The antibody Fv considered here covers a mixed surface on a bacterial nitroreductase/quinone reductase family protein. Its heavy-chain loops lie across a patch rich in tryptophan and tyrosine, while its first light-chain loop meets strands bearing several arginines. Every structure and binding effect described below is a computed prediction rather than a measurement.

Target: MSAEPKYLYLITTGRRSGRPRRIEIWFTRHDGRYYLVAEHGSKAQWVQNLLADPAVRVRVGSRRFRGLARVVDRRGERSLVGVIRKLSEAKYGWGDGLVVEITPPRRAHPAR

Starting design: VH: QVQLVQSGAEVKKPGSSVKVSCKASGGSKRSYDISWVRQAPGQGLEYLGEVFVHTGETNYNKKFKGRVTITADKSTSTAYMELSSLRSEDTAVYYCARNGVSPTNPGNPFAYWGQGTMVTVSS VL: DVVMTQSPLSLPVTLGQPASISCRSSQSLDDFDEPIKLNWFQQRPGQSPRRLIYKVSDRDSGVPDRFSGSGSGTDFTLKISRVEAEDVGVYYCMQDDKFPATFGQGTKLEIK

Predicted starting complex, target first:
């Protein structure tokens, strides 16, 4: 019953400038990963940035981490896309967009 | 266009309660917050609290010590603010406000405002 | 709570001249990896407040470009490059970075 955070804060690397680009964005969780939905698909600058450099930084609630972002294959991963759309519809009343997955690092056994 | 229409003016006695409604119309069916702010005559703005309409989840300014209750009815797109144990200091115009609803700019608060509801507390 | 202090509280301005309003917070509003949540509102006489600027410098739709915002940390500024008669009213800054949201005292802009 404790509230899930409403928003996630994402930092991508600007593909032209190399500088950090910060956004506040809707998100859902599924199977230990974080999912974002891009309203404007690959036209969105933050999507183009993570396609060029998938290393991202994330804050969600009290958690901060570096993760790897990818665009979920709409045709090859239809089941996952369907799940994320439903989760986003349930949380925000909308989920119709390009699905992006963020995989957090494994914290239990960090490699050095 | 998003419009927020509030219930009419109220005159109340000290110790009673008031419940102000805020009906949202227009815009998409996406989830949004409704926030409540008041303004005493000739004074500035004071935040009371908010509700995330989709889930009913609330946050309250502790200054009101549980005197404020904010609720939402998503089937009618209406939020309510109830203030109890009224004092003369609670005389104010009460506003509701709504955030902008963008997946990539969701913390976009107070983008739309209601017309205000005058609540007068007098004996 | 974060205290927001505006200066000046009364601002008489000659038509066509610039105006500048200062807003200072009792705590830094700079959060690592997150947008600065500092906003500006205009309240014309007898009307509801209207948002002008959010995230320090982002103008709302329909707000003339003679309005601009800037600042960081604890020090923020709203500027009007050329004051027009329709700009008469009270201006408020507001932070929503640290709950609860808090407003400055207001700056009353008048044409002299």
């Amino acid at each position: 019953m404790s509230a899930e955070p409403k928003y996630l804060y994402l930092i991508t690397t600007g593909r032209r400038s190399g500088r950090p680009r910060r956004i506040e964005i809707w998100f859902t969780r599924h199977d230990g990963r974080y999912y974002l939905v891009a309203e404007h698909g690959s036209k969105a600058q933050w999507v183009q940035n993570l396609l060029a450099d998938p290393a991202v930084r994330v804050r969600v609630g009290s958690r901060r981490f570096r993760g790897l972002a990818r665009v979920v294959d709409r045709r090859g991963e239809r089941s996952l896309v369907g799940v994320i759309r439903k989760l986003s519809e349930a949380k925000y009343g909308w989920g119709d967009g390009l699905v992006v997955e963020i995989t957090p690092p494994r914290r239990a056994h960090p490699a050095r | 266009q998003v419009q927020l229409v509030q219930s009419g003016a109220e005159v109340k006695k000290p110790g009673s309660s008031v419940k102000v409604s805020c009906k949202a119309s227009g815009g998409s069916k996406r989830s949004y917050d409704i926030s409540w702010v008041r303004q005493a005559p000739g004074q500035g703005l004071e935040y009371l609290g908010e509700v995330f309409v989709h889930t009913g989840e609330t946050n309250y300014n502790k200054k009101f010590k549980g005197r404020v209750t904010i609720t939402a009815d998503k089937s009618t797109s209406t939020a309510y603010m109830e203030l109890s144990s009224l004092r003369s200091e609670d005389t104010a115009v009460y506003y509701c406000a709504r955030n902008g609803v963008s997946p990539t700019n969701p913390g976009n608060p107070f983008a739309y405002w209601g017309q205000g509801t005058m609540v007068t507390v007098s004996s | 709570d974060v205290v927001m202090t505006q200066s000046p509280l009364s601002l008489p301005v000659t038509l066509g001249q610039p105006a500048s309003i200062s807003c200072r917070s009792s705590q830094s509003l700079d959060d690592f990896d997150e947008p600065i949540k500092l906003n500006w509102f205009q309240q014309r006489p007898g009307q509801s407040p209207r948002r002008l600027i959010y995230k320090v410098s982002d103008r709302d739709s329909g707000v003339p470009d003679r309005f601009s915002g800037s600042g960081s940390g604890t020090d923020f500024t709203l500027k009007i490059s050329r004051v027009e008669a329709e700009d008469v009213g009270v201006y408020y800054c507001m932070q929503d970075d640290k709950f609860p949201a808090t407003f400055g005292q207001g700056t009353k802009l008048e044409i002299k």

Residues are numbered sequentially along each chain, not by an antibody convention. Each mutant is compared with the working design, the best so far, which is initially the starting design.

## Mutant 1: heavy-chain Ser31

Carrying heavy-chain p.Ser31Leu, the binder is predicted to attach about as firmly as before. This CDR-H1 residue keeps its backbone hydrogen bond to target Tyr92. Leucine gives up serine's side-chain hydrogen bond but adds packing against target Gly93, apparently an even trade. Serine stays.

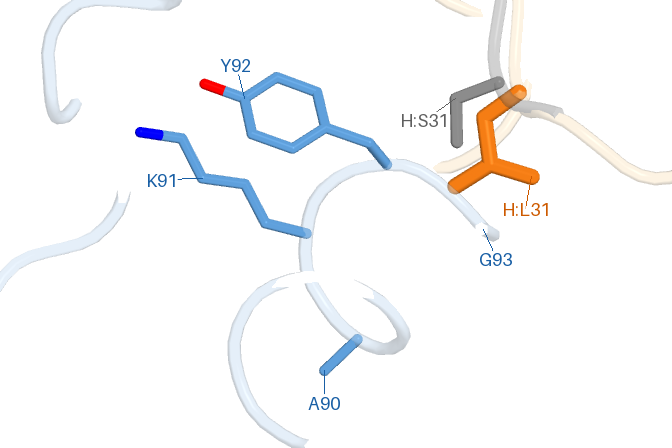
Heavy-chain p.Ser31Leu, with the old side chain gray, the new one orange, and target residues Ala90 to Gly93 blue. Dashes in these pictures mark polar contacts in a single prediction; the discussion ignores those that don't recur across predictions.

## Mutant 2: light-chain Phe32

Binding is modelled for light-chain p.Phe32Val, which neither helps nor hurts appreciably. In CDR-L1, phenylalanine only grazes target Arg57 and Arg64. With valine, the backbone hydrogen-bonds to target Arg22, and light-chain Asp33 gains a salt bridge with target Arg59. These bring no evident advantage, so phenylalanine remains.

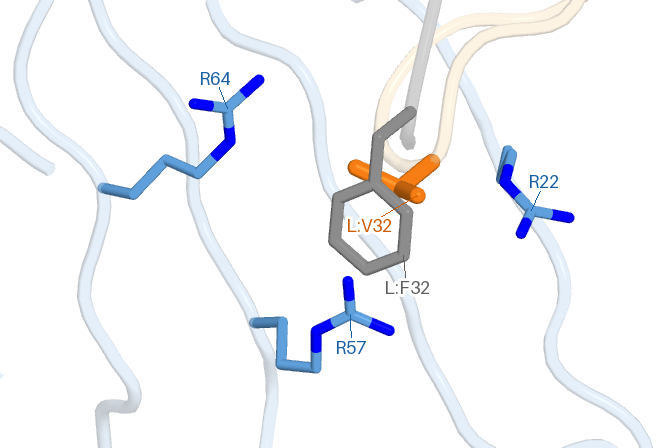
Light-chain p.Phe32Val with target Arg22, Arg57 and Arg64.

## Mutant 3: heavy-chain Pro103

Per the model, heavy-chain p.Pro103Trp probably impairs recognition severely. This CDR-H3 proline rests against target Trp26, Glu39 and Trp94 and shares a backbone hydrogen bond with Trp26. The mutant cannot be placed reliably, so its contacts are unknown. A bulky indole plausibly cannot fit where the compact ring sits, and proline is retained.

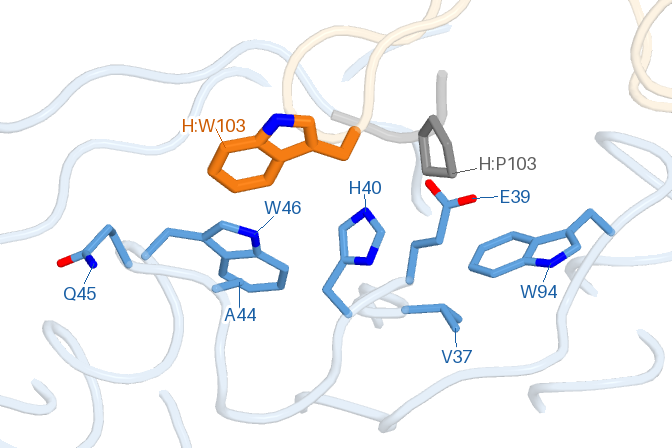
Heavy-chain p.Pro103Trp laid onto the earlier design's pose, with target residues including Glu39, Trp46 and Trp94.

## Mutant 4: light-chain Glu34

With light-chain p.Glu34Lys, the binder is expected to attach more firmly. Glutamate packs against target Tyr9 and Arg59, forming a salt bridge with the latter. Lysine keeps the Tyr9 contact but puts a like charge near Arg59, normally a liability.

Its CDR-L1 neighbours may compensate: light-chain Asp33 now pairs with target Arg59, and the light-chain Phe32 backbone bonds to target Arg22. Similar gains accompany mutant 2 without benefit, however, so the explanation is incomplete. Lysine enters the working design.

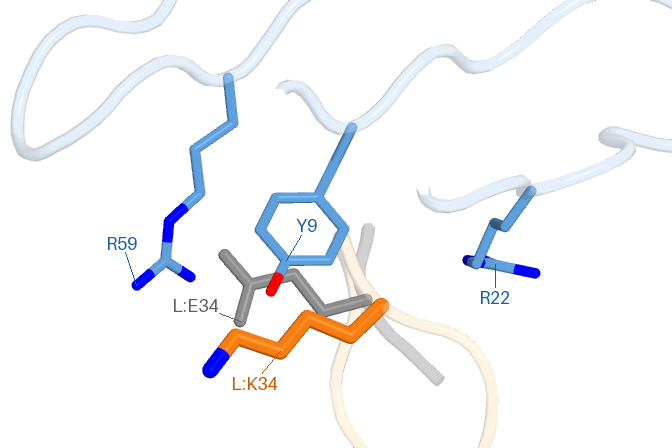
Light-chain p.Glu34Lys with target Tyr9, Arg22 and Arg59.

## Mutant 5: heavy-chain Ser102

Evaluated next, heavy-chain p.Ser102Gly makes little difference to computed binding. Both residues merely brush target Trp26 and Glu39. Elsewhere in CDR-H3, Asn105 gains a backbone hydrogen bond to target Glu24, while heavy-chain Thr104 loses its packing and heavy-chain Pro106 its bond to target Tyr7. These changes may cancel, and serine stays.

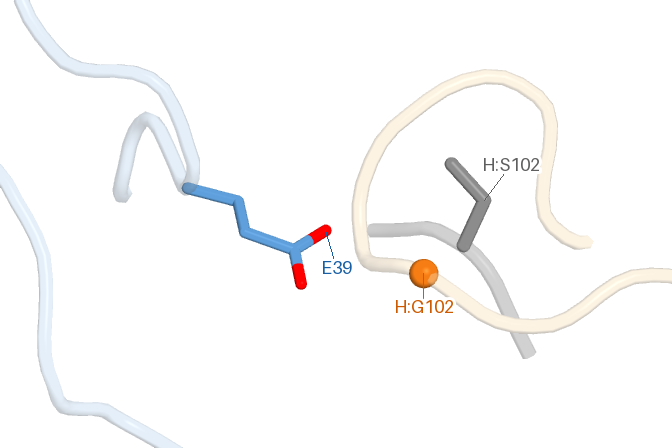
Heavy-chain p.Ser102Gly with target Glu39.

## Mutant 6: light-chain Lys34

The model suggests that light-chain p.Lys34Leu impairs recognition. Like lysine, leucine touches target Tyr9, but it also lies against Arg59, and light-chain Asp33 loses its salt bridges to target Arg59 and Arg64. Removing an apparent repulsion thus seems to cost more valuable pairings next door. Lysine is kept.

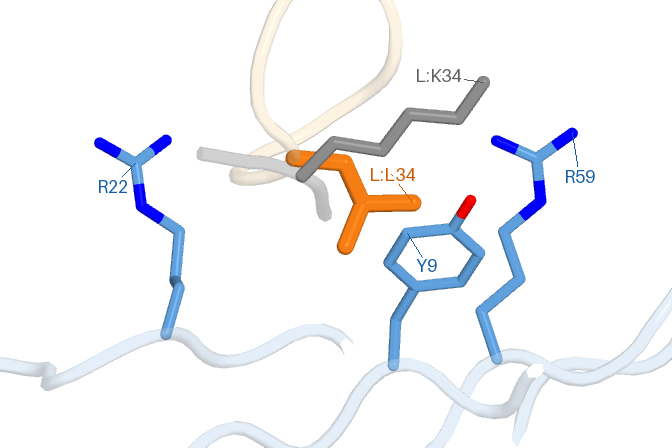
Light-chain p.Lys34Leu with target Tyr9, Arg22 and Arg59.

## Mutant 7: light-chain Lys34

Carrying light-chain p.Lys34Arg, the binder is predicted to hold about equally well. Arginine reproduces lysine's contact with target Tyr9 and its positive charge near Arg59. Unlike glutamate and leucine, neither basic residue packs against that arginine, which may leave it available to light-chain Asp33. The working design keeps lysine.

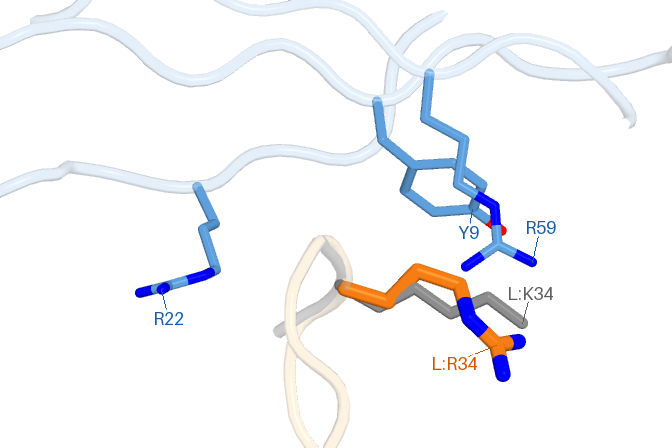
Light-chain p.Lys34Arg with target Tyr9, Arg22 and Arg59.

## Mutant 8: heavy-chain Thr55

Binding is computed for heavy-chain p.Thr55Phe, and the substitution helps. This CDR-H2 threonine has no lasting contact with the target, whereas phenylalanine reaches target Lys6, Lys91 and Tyr92. An aromatic ring suits both tyrosine and the hydrocarbon stems of lysines.

The new packing apparently outweighs three losses: the heavy-chain Asp33 salt bridge to target Lys6, the heavy-chain Ser31 side-chain bond to target Tyr92, and the heavy-chain Pro106 backbone bond to target Tyr7. Phenylalanine is carried forward.

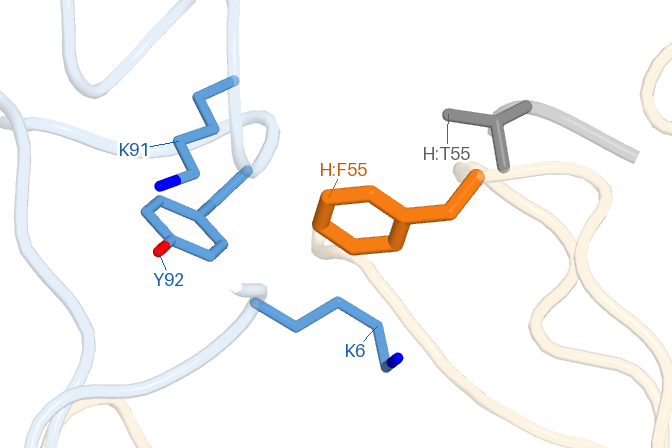
Heavy-chain p.Thr55Phe with target Lys6, Lys91 and Tyr92.

## Mutant 9: light-chain Asp31

Per the model, light-chain p.Asp31Tyr probably weakens recognition. The aspartate's backbone hydrogen-bonds to target Arg22, which tyrosine scarcely reaches. Losing that bond, together with a negative charge beside an arginine-rich surface, is a likely cause. Aspartate remains in CDR-L1.

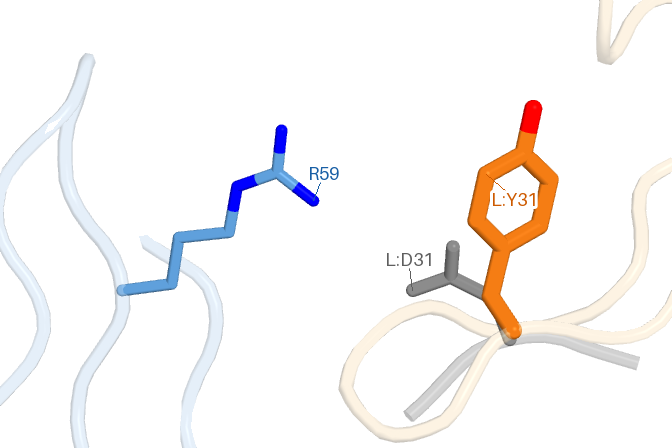
Light-chain p.Asp31Tyr with target Arg59.

## Mutant 10: heavy-chain Ser31

With heavy-chain p.Ser31Trp, the binder is expected to attach less firmly. Tryptophan preserves serine's packing and backbone bond with target Tyr92 and spreads onto Lys91 and Gly93, while heavy-chain Phe55 loses contact with target Lys91. The large ring may crowd this region, although the contacts do not establish the cause. Serine stays.

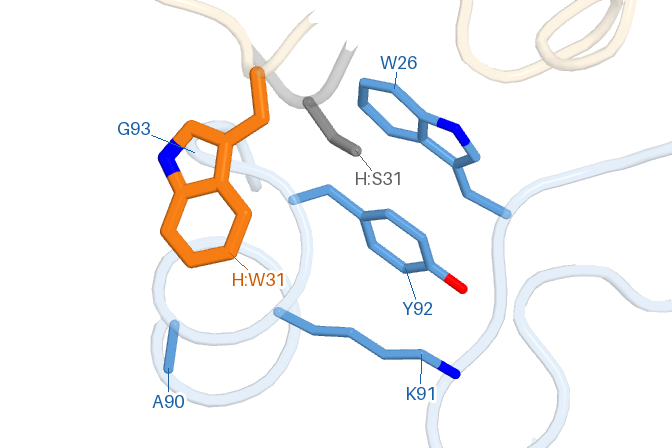
Heavy-chain p.Ser31Trp with target Trp26 and Ala90 to Gly93.

## Mutant 11: heavy-chain Gly107

On evaluation, heavy-chain p.Gly107Met hurts predicted binding. Methionine keeps glycine's backbone hydrogen bond to target Glu24 and adds packing against Tyr7 and Glu24, so the contacts reveal no penalty. CDR-H3 may need glycine's small size or backbone freedom here, and glycine is retained.

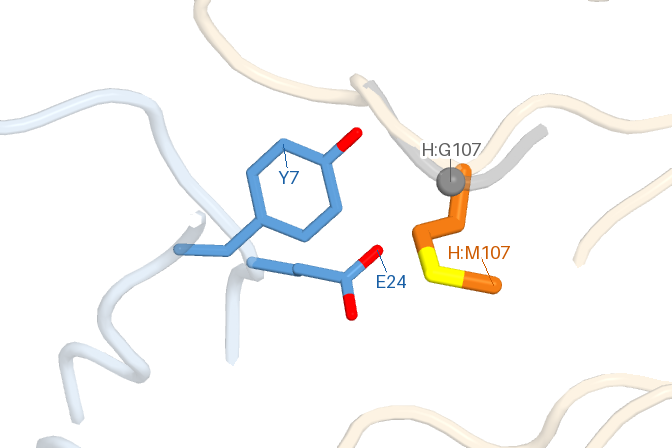
Heavy-chain p.Gly107Met with target Tyr7 and Glu24.

## Mutant 12: heavy-chain Thr104

According to the model, heavy-chain p.Thr104Asp probably enhances recognition. Both CDR-H3 residues lie against target Ile25 and Trp46, but aspartate adds a hydrogen bond to Trp46. A carboxylate is a good acceptor for the indole NH, and gaining this bond without sacrificing packing likely explains the benefit. Aspartate joins the working design.

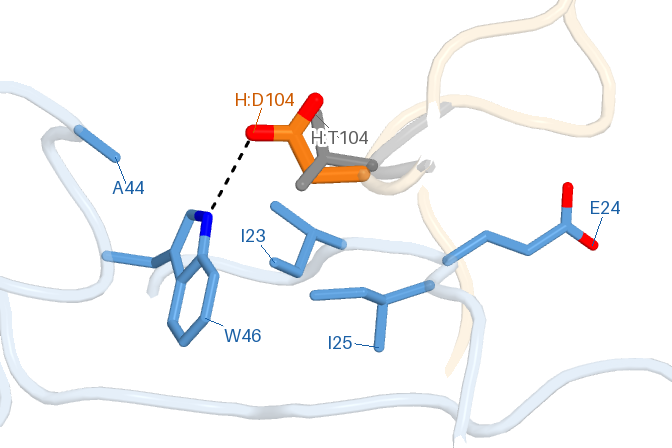
Heavy-chain p.Thr104Asp with target residues including Ile25 and Trp46.

## Mutant 13: heavy-chain Ser31

Carrying heavy-chain p.Ser31Glu, the binder attaches with much the same predicted firmness. Glutamate maintains serine's packing and backbone bond with target Tyr92. Heavy-chain Phe55 again loses target Lys91, so that loss alone seems insufficient to explain mutant 10. Serine is kept.

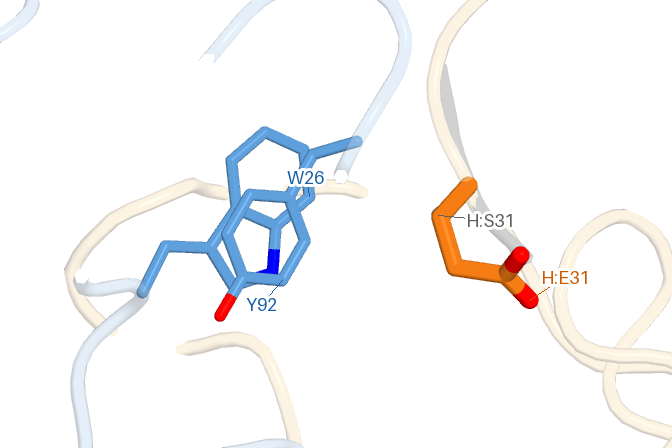
Heavy-chain p.Ser31Glu with target Trp26 and Tyr92.

## Mutant 14: heavy-chain His54

Binding is modelled for heavy-chain p.His54Gly, and it suffers. Histidine lightly touches target Tyr92 and Gly93, while glycine makes no persistent contact. Heavy-chain Phe55, Glu57 and Val101 lose their respective contacts with target Tyr92, Lys6 and Trp26.

Polar contacts gained by heavy-chain Ser31 and Asp33 and light-chain Asp31 apparently fail to compensate. Histidine may support a CDR-H2 shape that flexible glycine loosens, and it stays.

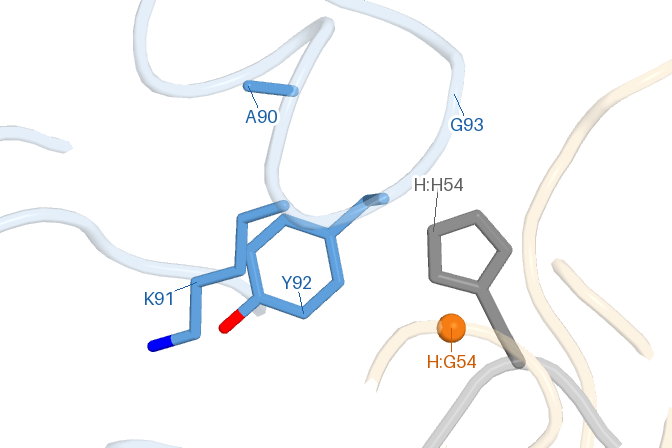
Heavy-chain p.His54Gly with target Ala90 to Gly93.

## Mutant 15: heavy-chain Pro109

Per the model, heavy-chain p.Pro109Lys probably improves recognition. Neither residue touches the target consistently, so the contacts do not explain the result. Replacing proline might let CDR-H3 settle more favourably. Lysine is adopted.

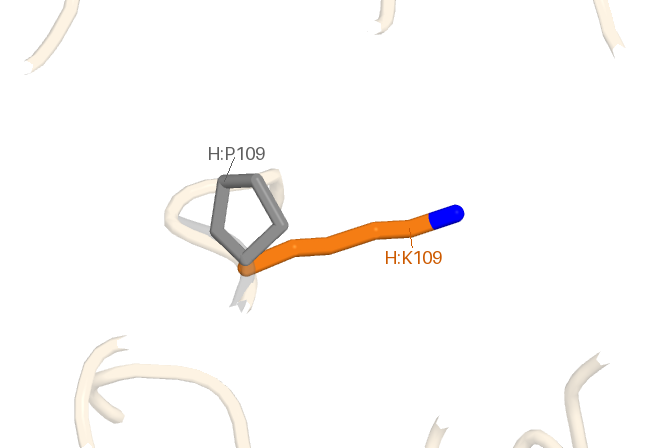
Heavy-chain p.Pro109Lys, with no target residue close enough to draw.

## The resulting design

The best design combines light-chain p.Glu34Lys with heavy-chain p.Thr55Phe, p.Thr104Asp and p.Pro109Lys. It is predicted to bind far better than the starting design, with a confidently modelled interface.

Final design: VH: QVQLVQSGAEVKKPGSSVKVSCKASGGSKRSYDISWVRQAPGQGLEYLGEVFVHFGETNYNKKFKGRVTITADKSTSTAYMELSSLRSEDTAVYYCARNGVSPDNPGNKFAYWGQGTMVTVSS VL: DVVMTQSPLSLPVTLGQPASISCRSSQSLDDFDKPIKLNWFQQRPGQSPRRLIYKVSDRDSGVPDRFSGSGSGTDFTLKISRVEAEDVGVYYCMQDDKFPATFGQGTKLEIK

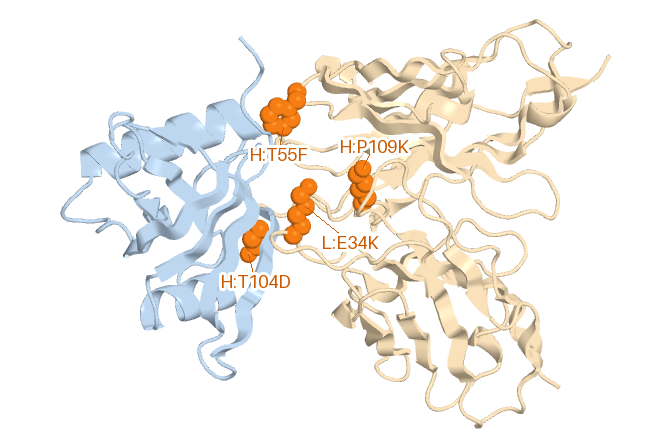
The final complex, with the target pale blue, the binder pale orange, and side chains that differ from the start as orange spheres.

## What the target asks of a binder

In the heavy chain, the predictions favour compact Pro103 and Pro106 against target Trp26, glycine at 107, and an acceptor such as Asp104 for target Trp46. They also favour aromatic Phe55, with His54 beside it, against target Tyr92. Heavy-chain position 31 holds that tyrosine through its backbone and tolerates several side chains. Heavy-chain Arg30 and light-chain Lys37 pair with target Glu39 and Glu24 respectively, although these, like heavy-chain Pro106, are never varied.

In the light chain, the predictions favour aspartates at 31 and 33 facing the target's arginines, with lysine or arginine at 34 rather than glutamate or leucine. Light-chain tyrosine at 31 is disfavoured, as are heavy-chain tryptophan at 31 or 103, methionine at 107 and glycine at 54.